A tyrosine in a short helix, with an aspartate as its next neighbour, marks the site that this antibody Fv faces on sulfite reductase from Desulfobacter sp. Every structure and every effect on binding described here is computed, not measured.

Target sequence: MPEVEFGGESFTVDEDGFIDSYDNWSDNWVNHVKGVEGIEELTDEHRLVIKILQEYYEKNGIAPMVRVLCKVTGFKLKHIYELFPSGPGKGACKMAGLPKPTGCV

Starting antibody: VH: EVQLVESGGGLVKPGGSLKLSCAASGFTFSGYGMSWVRQTPEKRLELVAHIKHDDDSTYYPDTVKGRFTISRDNAKNTLYLQMSSLKSEDTAMYYCTRNRLFAGAMNYWGQGTTLTVSS VL: DIVMTQSHKFMSTSVGDRVSITCKASQDVNWSLAWYQQRPGQSPKLLIYSASLRHTGVPDRFTGSGSGTDFTFTISSVQAEDLAVYYCQQKYNNTWTFGGGTKLEIK

Predicted complex (target, then binder):
């Protein structure tokens, strides 16, 4: 599997750039994905989305469906794309260290 | 309910060795990173070992590197800390902790077991 | 190593008061900061993670703020049971370090 290096840390990723294991998630991982997404600054809204994704995954063992993410954050899908240009799956779930979602993104 | 119960503390002379154990229950042990955190008599906290759930990757601060070894037995739901070449500075209460996924904070702590290193 | 400094080792307050405890990192740790409470004779207990997010079951009077190097933990209305030592802790780039602790005394 490919490796990505950022901030002196090495990350094993799948073919779509998702981190291999949530154990390896770190601020360097977040900053790596921030660069890939072209995000200038991470805001409190970015952090809320990441928090909700991680908490949902810890509780349920799977990523939330997009409609659940929108409901819990209070954000419309358009706003999630404004925060994460690659969207809730390839953008937000990737940055949050979740595995690639199997459902709708 | 998550429970972490440490054992194996005691009195040891400088240069001695001791192995701590932590019995875990109430969660899927193999799915979580685990840590040992010590609290000195001065009430300072220090993480002394961390072990990831998905590989054998470990972390030790320089204060104990080469002297302490963290390990886990997922079949027995047990975390271990092997300590050697003990110094008086290692005198502390040792806590078994479970880390949150992703963020690394220790969201569950045992009651602790005491190590005293004294001549 | 990232050194976490809590400048006040002791703080005295009264029930009902607002109190804030500070923590400074020797380098930028983004939002990777936790706050723990240790009541007398008890193990530490997680209150706040990711600088500002309350752990499950933590009362609303406990809040955290800040990012980067400067962090604040606030109790909006102190209760008698808040007598404890409060520790900050960073986890950045696979290192974990704690502040020296701030003991909150209730007068």
């Amino acid at each position: 599997m490919p490796e990505v290096e950022f901030g002196g840390e090495s990350f094993t990723v799948d073919e779509d750039g998702f981190i291999d294991s949530y154990d390896n998630w770190s601020d360097n991982w977040v900053n790596h994905v921030k660069g890939v997404e072209g995000i200038e600054e991470l805001t409190d809204e970015h952090r809320l989305v990441i928090k909700i994704l991680q908490e949902y995954y810890e509780k349920n063992g799977i990523a939330p469906m997009v409609r659940v993410l929108c409901k819990v954050t209070g954000f419309k899908l358009k706003h999630i794309y404004e925060l994460f240009p690659s969207g809730p799956g390839k953008g937000a779930c990737k940055m949050a260290g979740l595995p690639k979602p199997t459902g709708c993104v | 309910e998550v429970q972490l119960v440490e054992s194996g503390g005691g009195l040891v002379k400088p240069g001695g060795s001791l192995k701590l154990s932590c019995a875990a229950s109430g969660f899927t042990f193999s799915g979580y990173g685990m840590s040992w955190v010590r609290q000195t008599p001065e009430k300072r906290l220090e993480l002394v070992a961390h072990i990831k759930h998905d590989d054998d990757s470990t972390y030790y601060p320089d204060t104990v590197k080469g002297r302490f070894t963290i390990s886990r037995d997922n079949a027995k739901n047990t975390l271990y800390l092997q300590m050697s070449s003990l110094k008086s500075e290692d005198t502390a209460m040792y806590y078994c902790t479970r880390n949150r996924l992703f963020a690394g904070a220790m969201n569950y702590w045992g009651q602790g077991t005491t190590l005293t290193v004294s001549s | 190593d990232i050194v976490m400094t809590q400048s006040h080792k002791f703080m005295s307050t009264s029930v009902g008061d607002r109190v804030s405890i500070t923590c400074k990192a020797s380098q930028d740790v983004n939002w990777s900061l936790a706050w723990y409470q240790q009541r007398p004779g008890q193990s530490p207990k997680l209150l706040i993670y990711s600088a500002s997010l309350r752990h499950t079951g933590v009362p609303d009077r406990f809040t955290g703020s800040g990012s980067g190097t400067d962090f604040t933990f606030t109790i909006s209305s102190v209760q008698a049971e808040d007598l404890a030592v409060y520790y900050c802790q960073q986890k950045y780039n696979n290192t974990w370090t704690f502040g020296g602790g701030t003991k909150l005394e209730i007068k």

Residues are numbered sequentially along each chain, not by an antibody scheme. In the starting model, heavy-chain Phe102 lies among the target's Tyr22, Trp25, Gln54, Tyr57, Gly97 and Leu98. Each step alters the parent, the leading design at that point, and is compared with it.

## Step 1: Heavy-chain 102 and 103, light-chain 49

What happens on changing heavy-chain phenylalanine 102 to tyrosine and alanine 103 to leucine, with light-chain tyrosine 49 to phenylalanine? The set is predicted to be severely damaging and is dropped. No reliable complex emerges. Enlarging neighbouring side chains may crowd the region around the target's Trp25, while Phe49 lacks the hydroxyl that bonded to target Glu55.

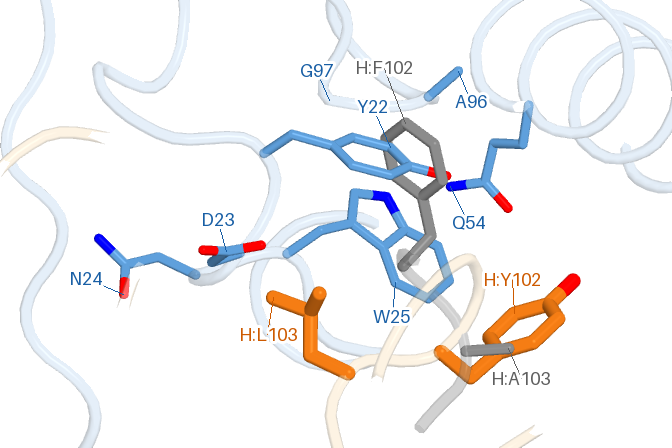
Heavy-chain phenylalanine 102 to tyrosine and alanine 103 to leucine near target Tyr22, Trp25 and Gln54, with old side chains gray, new ones orange and target residues blue. Dashes in these pictures mark polar contacts in a single prediction; the discussion ignores those that don't recur across predictions.

## Step 2: Heavy-chain 98 and 101, light-chain 49 and 93

How about heavy-chain arginine 98 to tyrosine and leucine 101 to arginine, with light-chain tyrosine 49 to phenylalanine and asparagine 93 to aspartate? Predicted affinity is far lower, so the parent stays. The antibody cannot be placed with confidence. Leu101 rested against the target's Tyr22 and Glu58, and arginine may fit there poorly, but no substitution can be singled out.

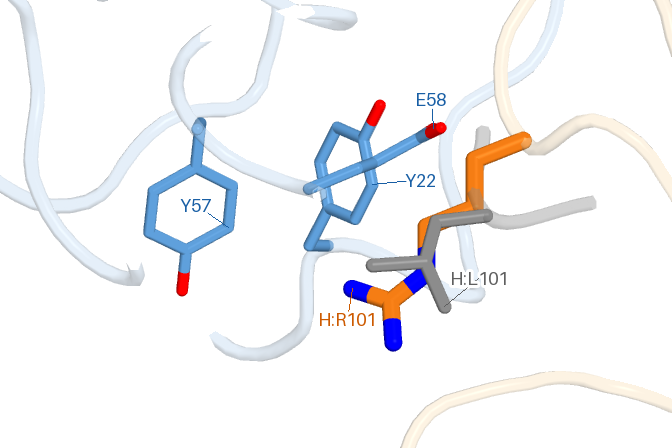
Heavy-chain leucine 101 to arginine beside target Tyr22, Tyr57 and Glu58.

## Step 3: Heavy-chain 32, light-chain 52

Does it matter if heavy-chain tyrosine 32 goes to phenylalanine and light-chain serine 52 to isoleucine? The pair is predicted to be tolerated, without gain, and is not kept. Phe32 settles against the target's Glu58 and Ile52 against its Arg47, where the old residues only grazed. Hydrogen bonds also appear from heavy-chain Arg100 to target Gln54 and heavy-chain Asn107 to Glu58, so extra contacts need not bring a benefit.

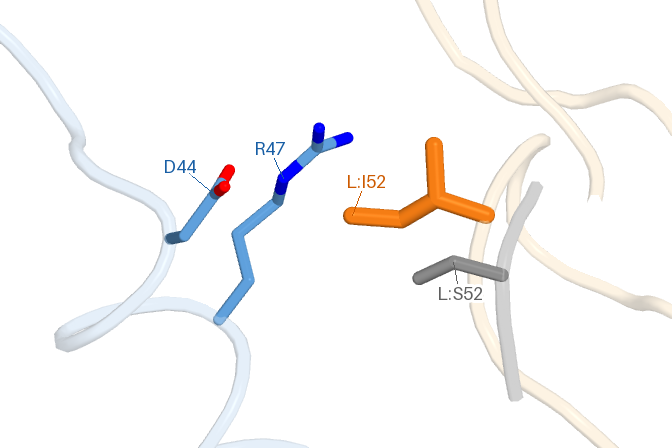
Light-chain serine 52 to isoleucine near target Asp44 and Arg47.

## Step 4: Heavy-chain 52, light-chain 30

What follows from heavy-chain lysine 52 to tyrosine and light-chain asparagine 30 to threonine? The variant underperforms badly in silico and is set aside. Its placement is uncertain. Lys52 lay against the target's Asp23 and hydrogen-bonded to its Asn24, and a flexible, positive side chain plausibly suits that acidic spot better than a ring. The change at light-chain 30, beside target Asp27, could also contribute.

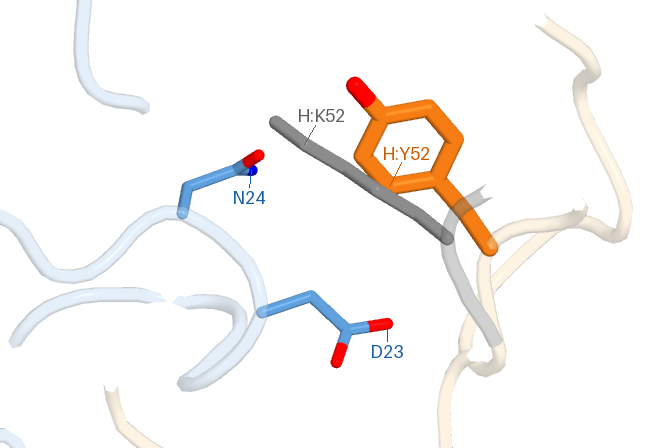
Heavy-chain lysine 52 to tyrosine beside target Asp23 and Asn24.

## Step 5: Heavy-chain 54, light-chain 53

What do heavy-chain aspartate 54 to serine and light-chain leucine 53 to phenylalanine do? The modelled interface improves, and this becomes the parent. Asp54 held a negative charge close to the target's Asp23, whereas Ser54 hydrogen-bonds to it through both side chain and backbone, probably relieving repulsion. Heavy-chain His53 shifts a hydrogen bond from Asp23 to target Ser21. Phe53 covers target Arg47 as well as Lys51, which leucine already reached. Either substitution may account for the gain.

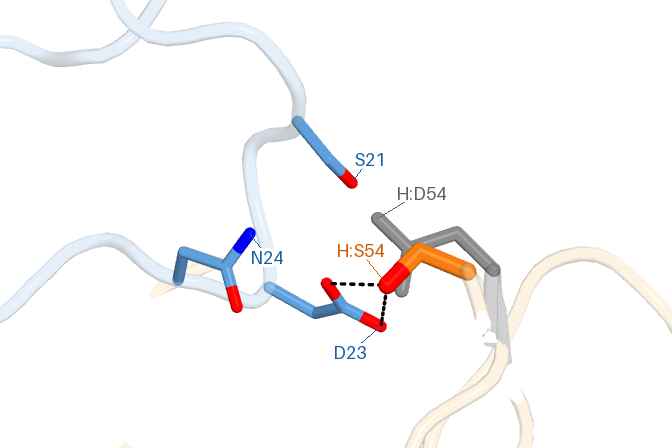
Heavy-chain aspartate 54 to serine near target Ser21, Asp23 and Asn24.

## Step 6: Heavy-chain 52, 54 and 101

How does the heavy chain take lysine 52 to arginine, serine 54 to asparagine and leucine 101 to glycine? These are predicted to weaken binding greatly, and none is kept. No dependable bound model results. Glycine removes the side chain lying against the target's Tyr22, Tyr57 and Glu58, and the other substitutions may disturb the bonds around target Asp23 and Asn24.

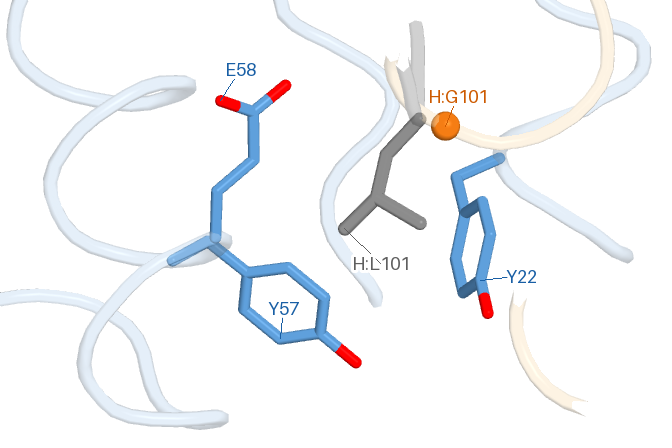
Heavy-chain leucine 101 to glycine, laid onto the parent's pose, near target Tyr22, Tyr57 and Glu58.

## Step 7: Heavy-chain 103, light-chain 49 and 93

What comes of heavy-chain alanine 103 to isoleucine, with light-chain tyrosine 49 to tryptophan and asparagine 93 to lysine? Predicted affinity is about level, and the parent stands. Ile103 reaches the target's Asp23. Trp49 exchanges the hydrogen bond to target Glu55 for contact with that residue and Lys51. Lys93 leaves target Asn28 to bond with the Gly7 backbone and lie against Glu9. Neither lost hydrogen bond appears indispensable.

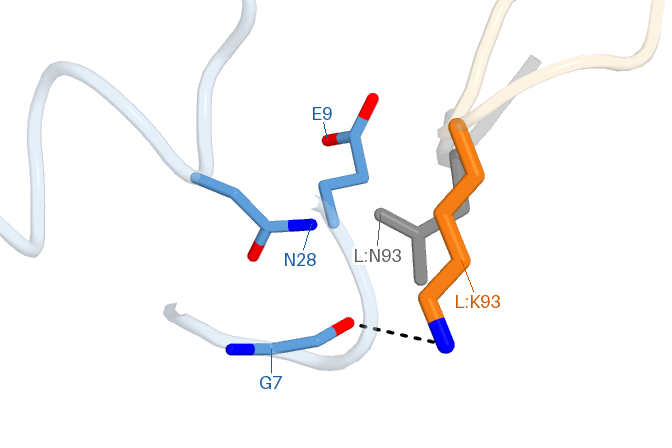
Light-chain asparagine 93 to lysine among target Gly7, Glu9 and Asn28.

## Step 8: Heavy-chain 102, light-chain 93

What is the effect of heavy-chain phenylalanine 102 to leucine and light-chain asparagine 93 to serine? The modelled interface deteriorates sharply, and both are discarded. Leu102 keeps much of the ring's surroundings but loses the target's Tyr57 and Glu58, suggesting that it underfills this aromatic pocket. Ser93 gives up the bond to target Asn28 and only brushes Glu9, while heavy-chain His53 loses a bond to target Tyr22.

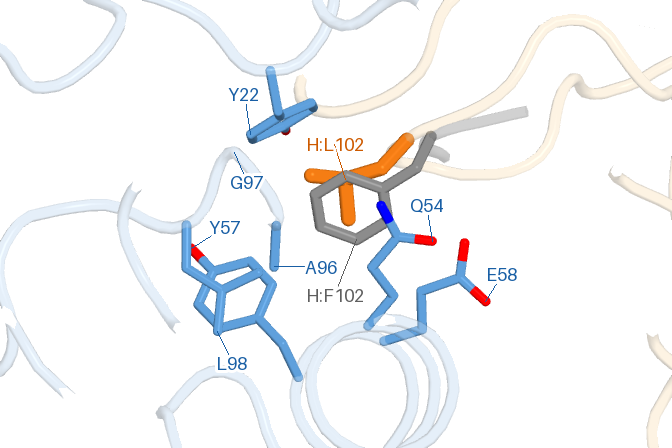
Heavy-chain phenylalanine 102 to leucine among target Tyr22, Gln54, Tyr57 and Leu98.

## Step 9: Heavy-chain 100 and 102, light-chain 51

How do heavy-chain arginine 100 to tyrosine and phenylalanine 102 to lysine fare with light-chain alanine 51 to aspartate? The trio is predicted to be highly damaging and goes no further. The complex is too uncertain to read. Burying lysine's charge in a largely nonpolar pocket is a likely cost, and tyrosine cannot make Arg100's salt bridge to the target's Glu58. Ala51 had no consistent contact.

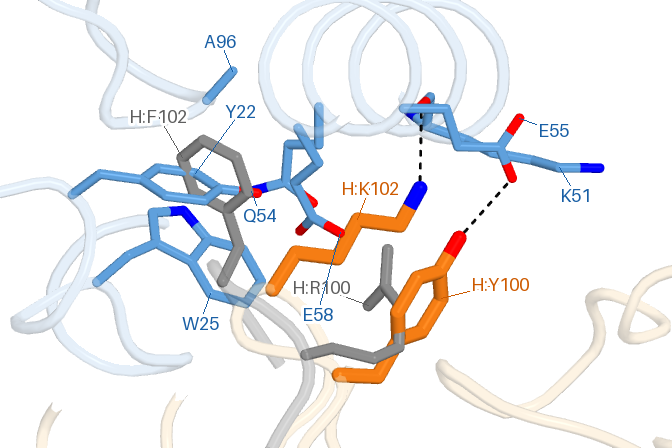
Heavy-chain phenylalanine 102 to lysine and arginine 100 to tyrosine near target Tyr22, Trp25 and Glu58.

## Step 10: Light-chain 52 and 53

What if light-chain serine 52 goes to threonine and phenylalanine 53 to isoleucine? Predicted affinity is lower, so the parent remains. Its Ser52 hydrogen-bonds to the target's Arg47, but Thr52 makes no lasting contact. Ile53 keeps only target Lys51, and light-chain Ser50 loses its backbone bond to Arg47. Letting go of this arginine probably explains the decline.

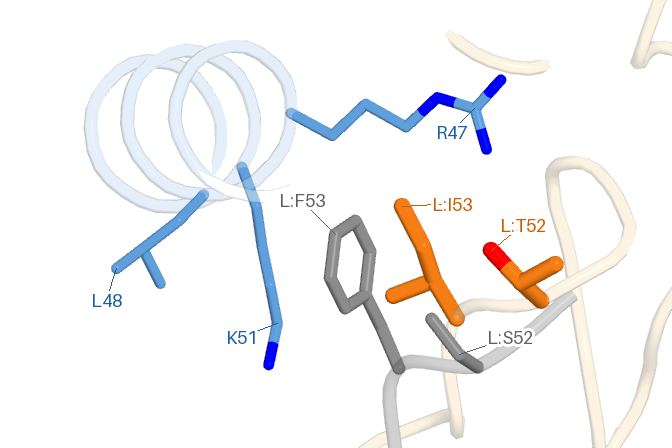
Light-chain phenylalanine 53 to isoleucine and serine 52 to threonine beside target Arg47 and Lys51.

## Step 11: Heavy-chain 54 and 100, light-chain 50 and 92

Where do heavy-chain serine 54 to glycine and arginine 100 to tyrosine lead, with light-chain serine 50 to leucine and tyrosine 92 to phenylalanine? The design underperforms by a wide margin in silico and is dropped. Gly54 abandons the target's Asp23, Leu50 trades the bond to target Arg47 for contact with Trp25, and Phe92 makes only glancing contacts. Tyr100 merely leans on target Glu58, but heavy-chain Arg98 takes over the salt bridge, so the losses at Asp23 and Arg47 seem likelier causes.

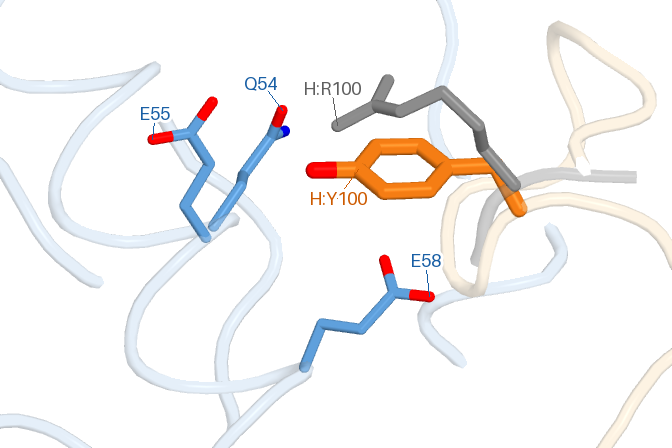
Heavy-chain arginine 100 to tyrosine near target Gln54, Glu55 and Glu58.

## Step 12: Heavy-chain 101, light-chain 52 and 93

What results from heavy-chain leucine 101 to methionine, with light-chain serine 52 to aspartate and asparagine 93 to leucine? The combination is predicted to strengthen binding and becomes the parent. Met101 retains the target's Tyr22, Tyr57 and Glu58 and adds a backbone hydrogen bond to Glu58. Asp52 turns the hydrogen bond with target Arg47 into a salt bridge, a natural charge match. Leu93 leaves target Asn28 to rest on Glu9. Their separate contributions are unknown.

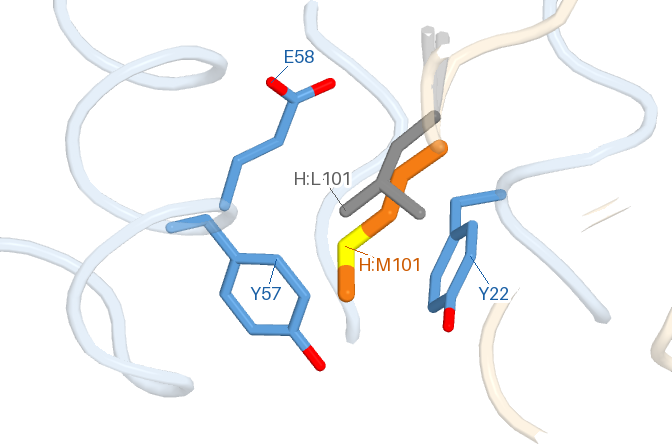
Heavy-chain leucine 101 to methionine against target Tyr22, Tyr57 and Glu58.

## Step 13: Heavy-chain 101, light-chain 30

What about heavy-chain methionine 101 to glycine and light-chain asparagine 30 to tyrosine? Predicted affinity is much lower, and the parent is retained. As in step 6, a variant with Gly101 finds no convincing position, consistent with a need for a side chain against the target's Tyr22 and Tyr57. Tyr30 may also be too bulky beside target Asp27.

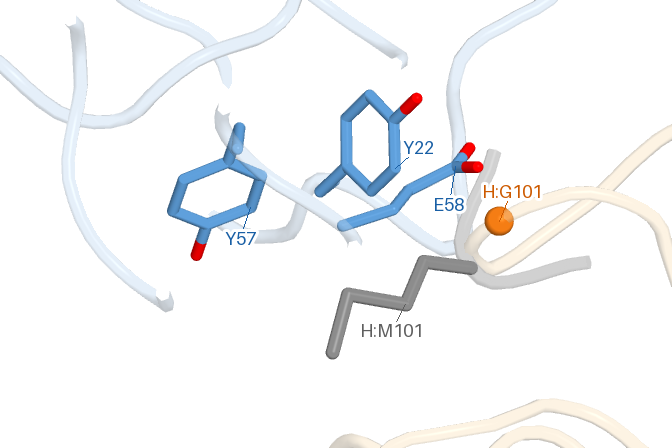
Heavy-chain methionine 101 to glycine near target Tyr22, Tyr57 and Glu58.

## Step 14: Heavy-chain 31 and 102, light-chain 32

How does the design respond to heavy-chain glycine 31 to aspartate and phenylalanine 102 to tyrosine, with light-chain serine 32 to arginine? These are predicted to be very damaging and are left behind. Without a trustworthy complex, the cause stays open. Asp31 could bring unwelcome negative charge near the target's Asp23, and arginine may be too long to reproduce Ser32's hydrogen bonds to target Asp27.

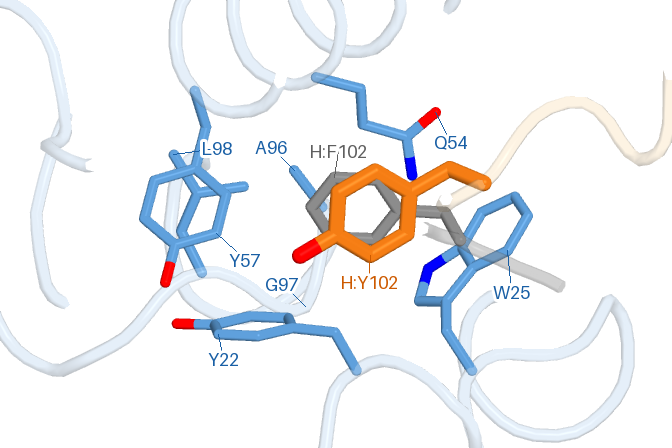
Heavy-chain phenylalanine 102 to tyrosine among target Tyr22, Trp25, Tyr57 and Gly97.

## Step 15: Heavy-chain 31 and 100, light-chain 30 and 55

What do heavy-chain glycine 31 to isoleucine and arginine 100 to glutamine bring, with light-chain asparagine 30 to glycine and histidine 55 to asparagine? The set is predicted to be advantageous and gives the new parent. Ile31 keeps the backbone bond to the target's Tyr22. Gln100 only skims target Glu58, but heavy-chain Arg98 assumes the salt bridge and heavy-chain Tyr32 closes against that glutamate. Gly30 loosens the contact with target Asp27, and light-chain 55 has no steady contact either way. The contacts do not clearly explain the gain.

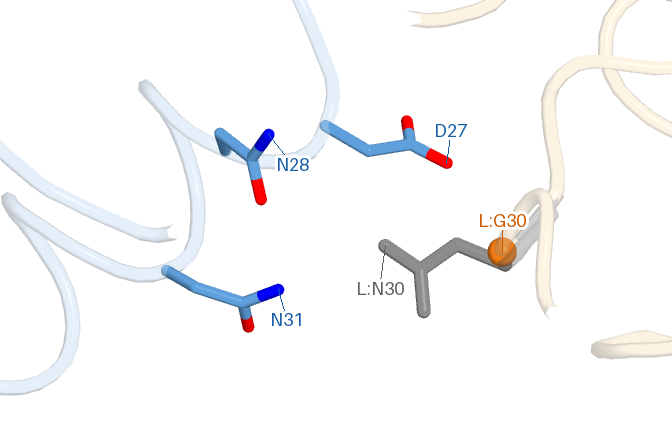
Light-chain asparagine 30 to glycine near target Asp27, Asn28 and Asn31.

## Step 16: Heavy-chain 31 and 101

What changes with heavy-chain isoleucine 31 to leucine and methionine 101 to valine? The modelled interface deteriorates greatly, so neither is kept. Leu31 preserves the bond to the target's Tyr22, but Val101 loses target Tyr57 and the backbone bond to Glu58, probably because it is too short. Heavy-chain Tyr32 also leaves Glu58, and light-chain Asp52 comes near the like-charged target Asp44.

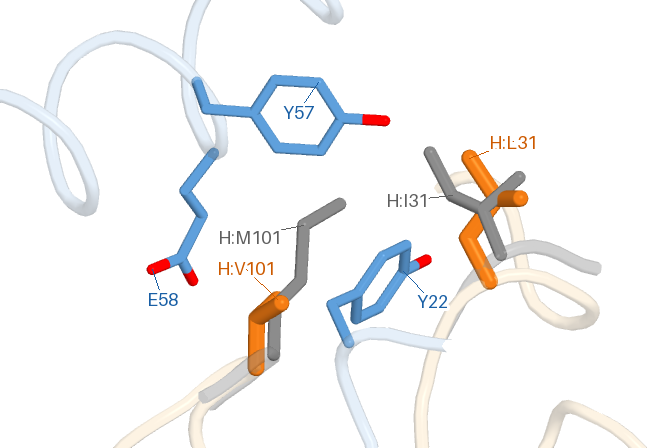
Heavy-chain methionine 101 to valine and isoleucine 31 to leucine near target Tyr22, Tyr57 and Glu58.

## Step 17: Heavy-chain 102 and 103

How do heavy-chain phenylalanine 102 to tyrosine and alanine 103 to glycine perform together? They are predicted to be tolerated, with no advantage, and the parent stays. Tyr102 gains a hydrogen bond to the backbone of the target's Gly97 but loses Tyr57 and Leu98, while heavy-chain Met101 loses its bond to target Glu58. Gly103 grazes target Trp25, as alanine did. Tyrosine can therefore fit here, so steps 1 and 14 may reflect the accompanying substitutions or a different parent.

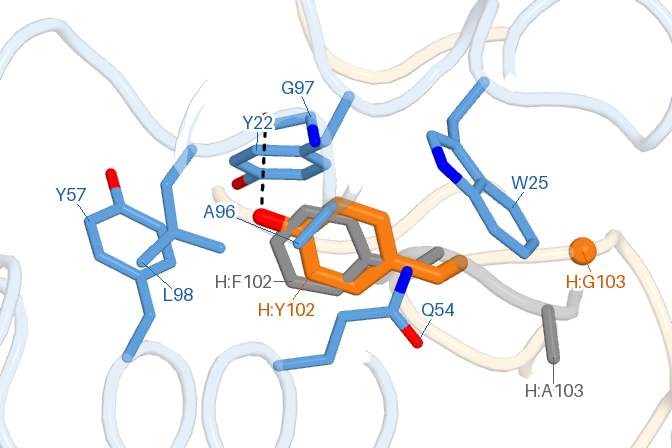
Heavy-chain phenylalanine 102 to tyrosine and alanine 103 to glycine near target Tyr22, Trp25 and Gly97.

## The resulting antibody

The best design is the one from step 15, which also carries the substitutions of steps 5 and 12. It far outperforms the starting antibody in silico, with a confidently modelled interface.

Final sequence: VH: EVQLVESGGGLVKPGGSLKLSCAASGFTFSIYGMSWVRQTPEKRLELVAHIKHSDDSTYYPDTVKGRFTISRDNAKNTLYLQMSSLKSEDTAMYYCTRNQMFAGAMNYWGQGTTLTVSS VL: DIVMTQSHKFMSTSVGDRVSITCKASQDVGWSLAWYQQRPGQSPKLLIYSADFRNTGVPDRFTGSGSGTDFTFTISSVQAEDLAVYYCQQKYLNTWTFGGGTKLEIK

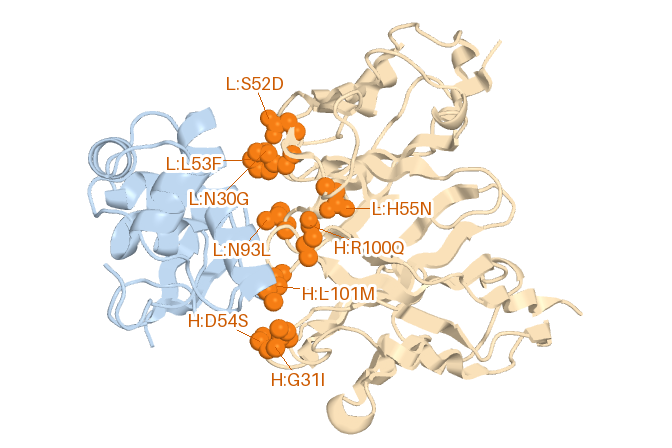
The whole final complex, with the target pale blue, the antibody pale orange and side chains that differ from the start as orange spheres.

## What this target wants

The predictions favor an aromatic ring at heavy-chain 102, in the pocket lined by the target's Tyr22, Trp25 and Tyr57, with a long nonpolar side chain such as methionine at heavy-chain 101. Around target Asp23 and Asn24 they favor hydrogen-bond donors: heavy-chain Lys52, His53 and Ser54. Target Glu58 keeps an arginine partner in every parent, from either heavy-chain 100 or 98.

On the light chain, the favored arrangement is Asp52 and Phe53 at target Arg47, supported by the Ser50 backbone, and Ser32 bonding to target Asp27. Light-chain 49 and 93 appear more flexible.

The predictions argue against short or charged residues at heavy-chain 101, nonaromatic ones at heavy-chain 102, negative charge beside target Asp23, and loosening the hold on target Arg47. Because every step combines substitutions, these preferences are inferred from patterns across variants.